# Designing an antibody against a glutaredoxin helix and loop

A tyrosine, flanked on its helix by an aspartate and another tyrosine, sits at the centre of this site on glutaredoxin from Endozoicomonas montiporae. The binder is an antibody Fv. Every structure and binding effect described here is computed rather than measured.

Target sequence: MRITMVKKRMADGLHCKKCIDVQKRLEESGFVSRITHFADYVENDAGSEGALLADYYQVDKAPFFIVEEEGKEARIYTIYFKLVKDVLEKTAA

Starting design: VH: QVQLVESGGGVVQPGRSLRLSCAASGFTISSYDMHWVRQTPDRGLEWVAIIRFLGSRKFYADSVKGRFTISRDNYKNTLYLQMNSLRAEDTAVYFCARPLLGAIPFSAMKYWGQGTLVTVSS VL: DIQMTQSPSTLSASVGDRVTITCRASQSVYDYLAWYQQKPGKAPKLLIYKNEPDDTGVPSRFSGSGSGTEFTLTISGLQPDDFVTYYCLQVFRGNTFGQGTKVEIK

Predicted starting complex, target first:
């Protein structure tokens, strides 16, 4: 299982407020090690990795998560609580 | 087993149209991004178009934008390339291709058809 | 648009030689790069993706390395079937092939 977290990076170089808050929740819950890859959606850079991922999956929110499992369609989570309930609590690291 | 078979190539005059078909078997075409790639001896491989499985969004090389249209028929499990306003430089062998992995971006093209020749000449 | 510059265009070598083919990207493609082999009259065959050989029994003499803007395909111990054409492909932002490298017998 691979889990990518896409965070928006603002023009000032800082991550968006919601991205920081969700990152903190991941760290406090001990789930941050379950994230296998981090990608930045760089504001005003449509060629950034996170921007290309957001475009591919047609996601207009940040942060979001991409959950990939062999032989299955990718699952997109824009709500941290749903990621925890549907994926993180139900699967061992 | 995954198979792709192109058809519809031939000799056409400049300014005319041609439609290529790519029959897919061994997988469901709507579950994958699908590509067209063309090749000439002097220019090598050139990516032409993609239709993404999500939303059936379509993207084209600059050299063919506004002239070519990629599409698919999920019932027939077939990919198409409609080529309008053909030019001499469109002469090539045309391949359809499927990515290694479905439902993810940044995937390499793994499965290819045999190719179909399009010749645009007076 | 990401440009791919592949070198050399033609490479002369003998059976048993170790050869390298290089691709350079105009901007970082991270590791989202593929290498293809193409025999005359055939479709391209995927050899290497993200520096790992494809599952179709790619011989161990083929290896890929690099990231960012510089990538190398290495063939250690050329065999008679390897005297064909090779292409790189970046898949990070759109899809761009290198110009190809024809490996010829010396």

Binder residues are marked heavy or light and numbered sequentially along each chain; unmarked residues belong to the target. Each variant is compared with the current lead, initially the starting design.

## The light-chain edge and the heavy-chain centre

Light R93, in CDR-L3, rests against G47 and L52. Does light R93P strengthen or weaken the complex?

Result: It is predicted to weaken it. No reliable pose emerges; losing the arginine's contacts may be responsible.

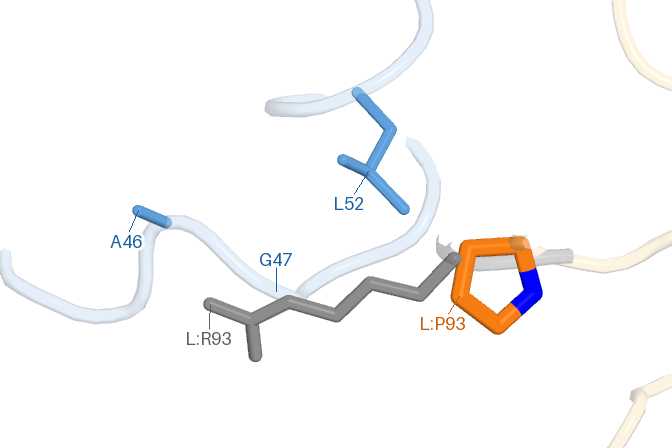
Light R93P near A46, G47 and L52, with the old side chain gray, the new one orange and target residues blue. Here and below, any dashes link polar atoms that lie close in one sampled model; the text goes by what most predictions agree on, which may be fewer bonds.

In CDR-H3, heavy A103 touches E73, and the backbones of heavy A103 and heavy I104 hydrogen-bond to Y57 and Y56 respectively. How is binding affected by heavy A103S/I104T?

Result: Positively, by prediction, and this variant becomes the current lead. The serine adds a hydrogen bond to the A74 backbone and the threonine one to E68, although heavy L54 leaves Y56. Small hydroxyl groups seem to suit this polar patch, but neither substitution can be credited alone.

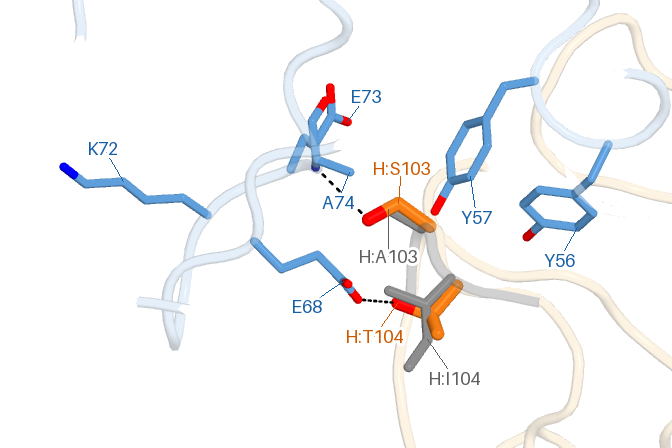
Heavy A103S/I104T with Y56, Y57, E68, E73 and A74.

Heavy R52, in CDR-H2, forms a salt bridge with D55 and lies against Y56, while heavy S103 contacts Y57, E73 and A74. Is heavy R52K/S103N likely to reinforce the interaction?

Result: No, it is expected to undermine it badly. The asparagine keeps the serine's contacts, but the lysine loses the salt bridge and only grazes Y56, making it the likelier cause.

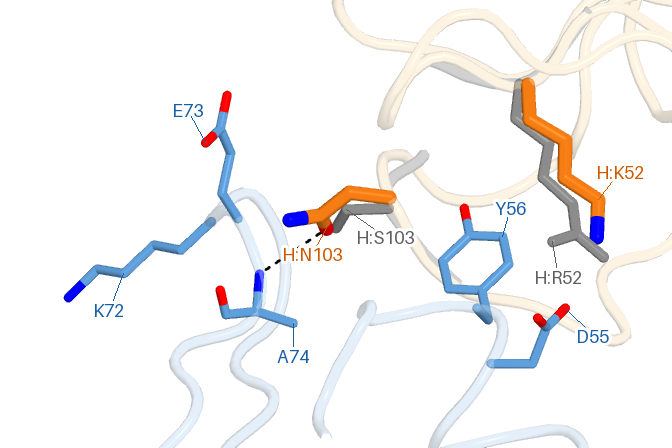
Heavy R52K/S103N with D55, Y56, E73 and A74.

## Along the target helix

Heavy F53 now leans on Y56, and heavy F106 covers L52 and L53. How would you characterise the effect of heavy F53Y/F106M?

Result: Very unfavourable: predicted binding suffers greatly, and the binder cannot be placed with confidence. Methionine may cover the leucines less well than a ring, though the added tyrosine hydroxyl could also contribute.

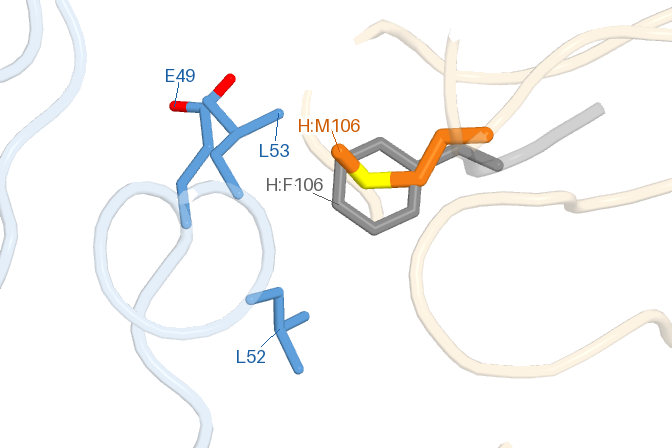
Heavy F106M beside E49, L52 and L53.

Heavy R57 pairs with the charge of D55 and touches Q58; light Y32, in CDR-L1, hydrogen-bonds to E49. Does binding survive heavy R57G/light Y32I intact?

Result: No, modelled binding weakens sharply. The pose changes, leaving the glycine brushing K72 and the isoleucine against L52. Removing polar anchors from both chains probably lets the binder shift.

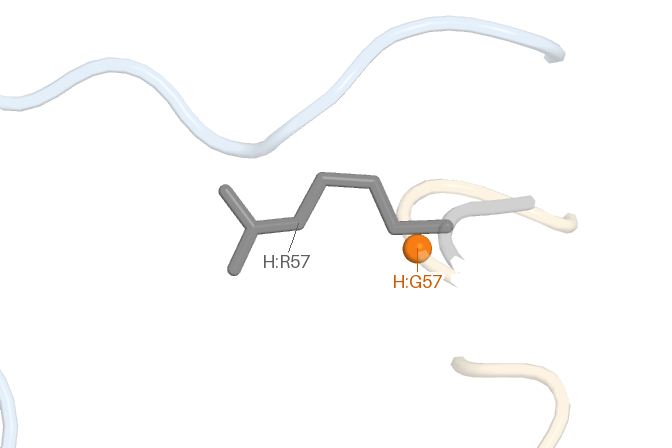
Heavy R57G, with the old binder laid onto the new pose and no target residue close enough to draw.

In the current lead, light R93 lies against G47. How would you rate light R93G?

Result: Most likely harmful to predicted binding. Glycine makes no lasting target contact. Since flexible glycine and rigid proline both fall short, the arginine side chain itself probably matters.

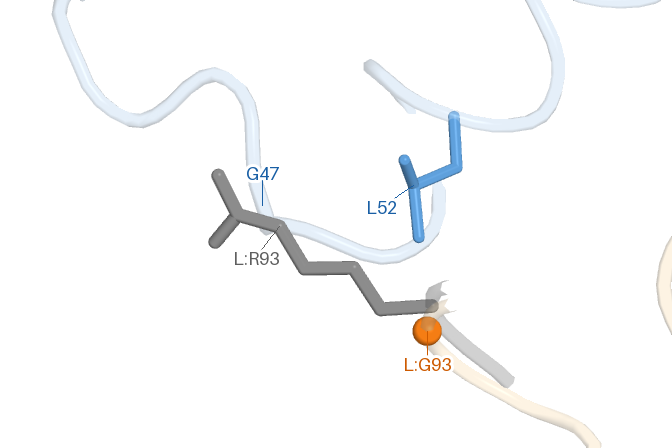
Light R93G near G47 and L52.

Light Y30, in CDR-L1, only just reaches E49. Does light Y30L strengthen or weaken the complex?

Result: It strengthens the modelled complex and is carried forward. Leucine settles against E49, perhaps because its smaller, branched shape fits better along the glutamate's carbon chain.

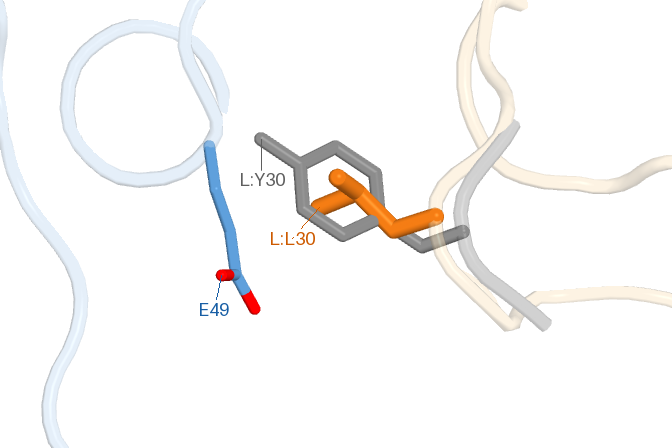
Light Y30L beside E49.

Heavy P105, in CDR-H3, nestles among L53, Y56 and Y57. How is binding affected by heavy P105R?

Result: Very negatively, in the prediction, with no dependable pose. A long, charged side chain probably cannot fit this hydrophobic patch, and the loop also loses proline's rigidity.

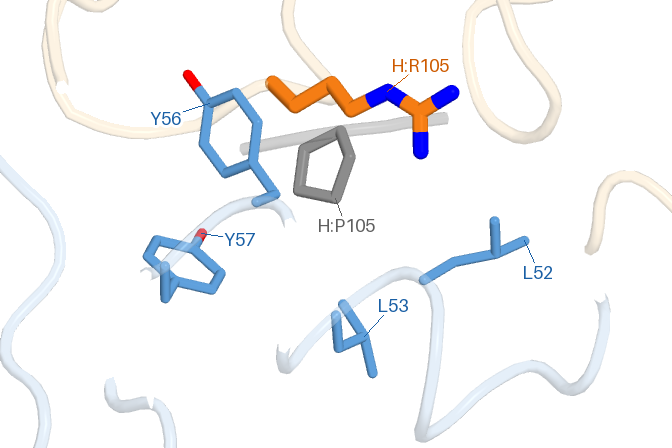
Heavy P105R among L52, L53, Y56 and Y57.

## The heavy-chain loops

Neither heavy P99 nor heavy G102, both in CDR-H3, touches the target consistently. How would you characterise the effect of heavy P99A/G102P?

Result: Unfavourable: computed binding suffers. The new proline skims K72 and E73, and heavy S31 gains a hydrogen bond to E73. However, heavy S103 loses its packing against E73, as does light Y32 against E49. Moving a proline may reshape the loop, but the two substitutions' effects cannot be separated.

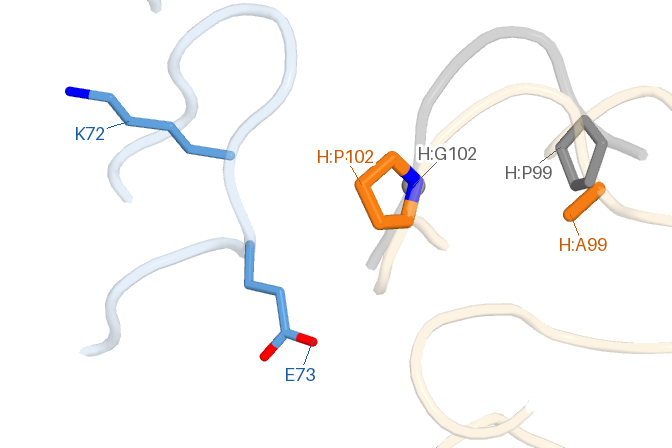
Heavy P99A/G102P with K72 and E73.

Heavy R52 and heavy R57 both form salt bridges with D55; the former also touches Y56, and the latter bonds to the D55 backbone. Is heavy R52K/R57Q likely to reinforce the interaction?

Result: No, it is predicted to undermine it severely. Lysine keeps only the Y56 contact, glutamine holds nothing steadily, and heavy F53 leaves Y56. Both salt bridges vanish, suggesting that positive charge alone cannot replace arginine's reach and geometry.

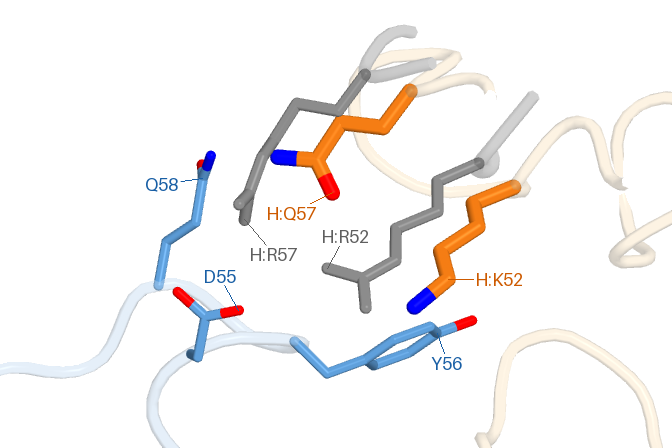
Heavy R52K/R57Q with D55, Y56 and Q58.

Heavy D33, in CDR-H1, touches and hydrogen-bonds to Y56, while heavy R52 engages D55 and Y56. Does binding survive heavy D33W/R52F intact?

Result: No, predicted binding is far weaker, and the pose is uncertain. The bulky rings plausibly crowd Y56 while removing polar partners for it and D55.

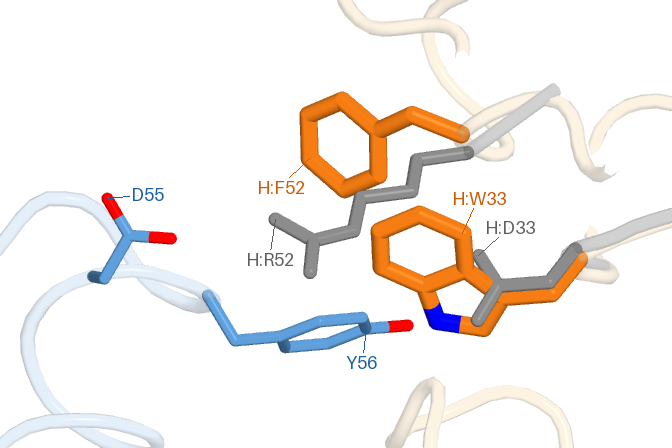
Heavy D33W/R52F laid onto the earlier design's pose, with D55 and Y56.

## The light-chain loops

Light D55, in CDR-L2, has no stable contact with the target. How would you rate light D55H?

Result: Most likely neutral for predicted binding, so the current lead stays. Histidine finds no steady partner either, which may explain why little changes.

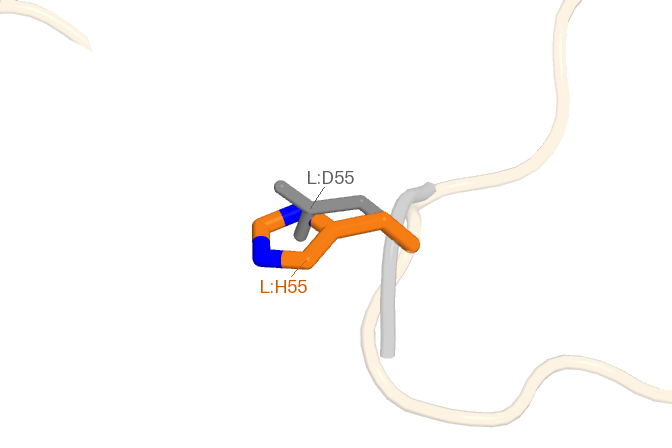
Light D55H, with no target residue near enough to draw.

Light F92, in CDR-L3, presses against E49 and L52. Does light F92W strengthen or weaken the complex?

Result: It greatly weakens the computed complex, and no convincing pose is found. Tryptophan is also aromatic, so its extra bulk is the likely problem.

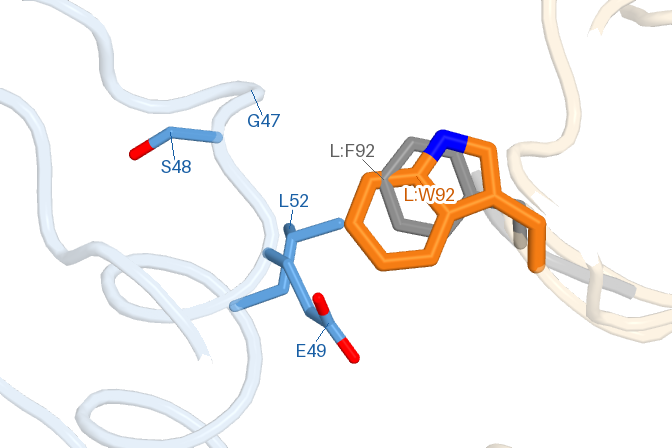
Light F92W with G47, S48, E49 and L52.

## Around the target's E69–A74 loop

Heavy R57 holds D55, while heavy S103 touches E73 and hydrogen-bonds to Y57 and A74. How is binding affected by heavy R57Y/S103L?

Result: Very negatively, as modelled. Tyrosine touches Q58 instead of D55. Leucine lies against K72 and E73 but lacks the A74 bond, and heavy T104 loses its backbone bond to Y56. The new packing apparently cannot repay these polar losses.

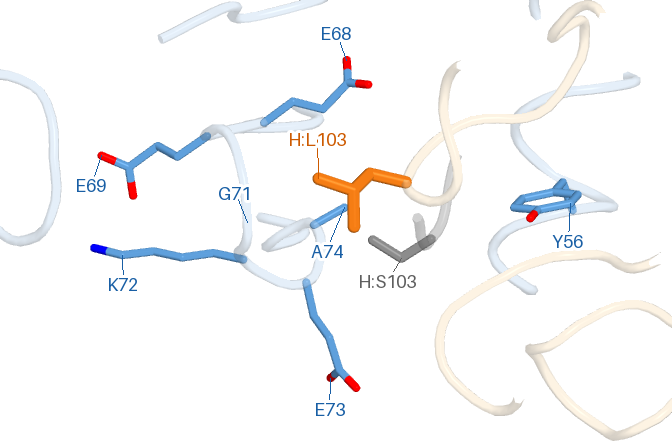
Heavy S103L with Y56, E68, K72, E73 and A74.

Heavy L101 and heavy G102 have no persistent target partners. Is heavy L101Q/G102P likely to reinforce the interaction?

Result: Yes, it is predicted to, and this becomes the current lead. Glutamine meets E70 and hydrogen-bonds to the G71 backbone, while proline lies along G71, K72 and E73. Heavy S31 bonds to E73 and heavy F53 reaches Y57, though heavy P105 leaves L53. The same proline fared worse alongside heavy P99A, so its companion substitution appears to matter.

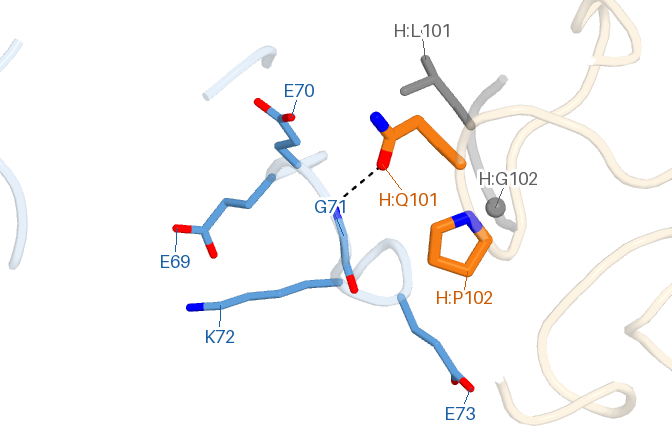
Heavy L101Q/G102P along E70, G71, K72 and E73.

Heavy S103 hydrogen-bonds to Y57 and A74, and light Y32 both touches and bonds to E49. How would you characterise the effect of heavy S103L/light Y32H?

Result: Very unfavourable: expected binding suffers heavily. Leucine touches E73 but again forfeits the A74 bond, and histidine scarcely reaches E49. Heavy S31 also loses E73, and heavy F53 loses Y57. Either substitution, or both, could be responsible.

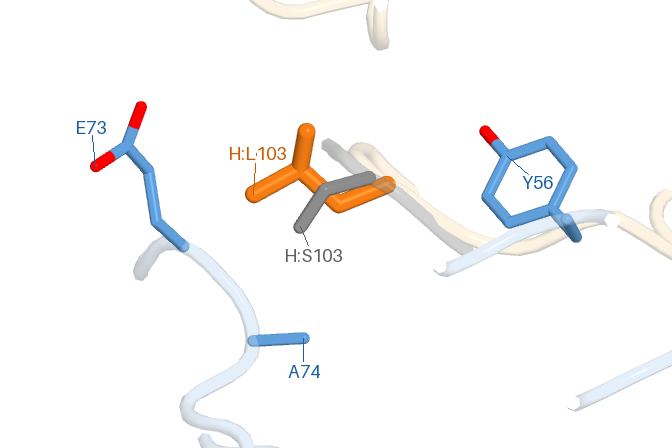
Heavy S103L with Y56, E73 and A74.

## The whole interface

The best design carries heavy L101Q/G102P/A103S/I104T and light Y30L. It is predicted to bind far better than the starting design, with a confidently modelled interface.

Final design: VH: QVQLVESGGGVVQPGRSLRLSCAASGFTISSYDMHWVRQTPDRGLEWVAIIRFLGSRKFYADSVKGRFTISRDNYKNTLYLQMNSLRAEDTAVYFCARPLQPSTPFSAMKYWGQGTLVTVSS VL: DIQMTQSPSTLSASVGDRVTITCRASQSVLDYLAWYQQKPGKAPKLLIYKNEPDDTGVPSRFSGSGSGTEFTLTISGLQPDDFVTYYCLQVFRGNTFGQGTKVEIK

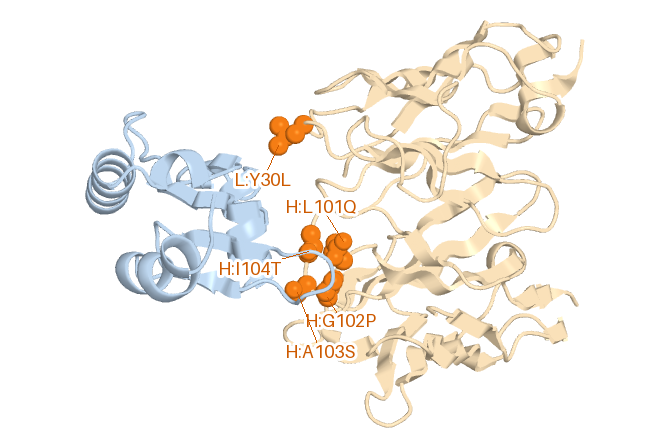
The final complex, with the target pale blue, the binder pale orange and side chains that differ from the start as orange spheres.

At the helix, the predictions favour arginines at heavy 52 and 57 for D55, aspartate at heavy 33 for Y56, and compact heavy P105 against the tyrosines. Phenylalanines at heavy 106 and light 92 cover the leucine patch. Light L30 and light Y32 meet E49, while light R93 reaches G47.

From E68 to A74, they favour hydrogen-bonding side chains around a proline: glutamine at heavy 101, proline at heavy 102, and small hydroxyl residues at heavy 103 and 104.

Single substitutions argue against arginine at heavy 105, tryptophan at light 92, and glycine or proline at light 93. Paired substitutions, where blame is less certain, argue against replacing the arginines that hold D55, putting leucine at heavy 103, or giving up the hydrogen bond from light Y32.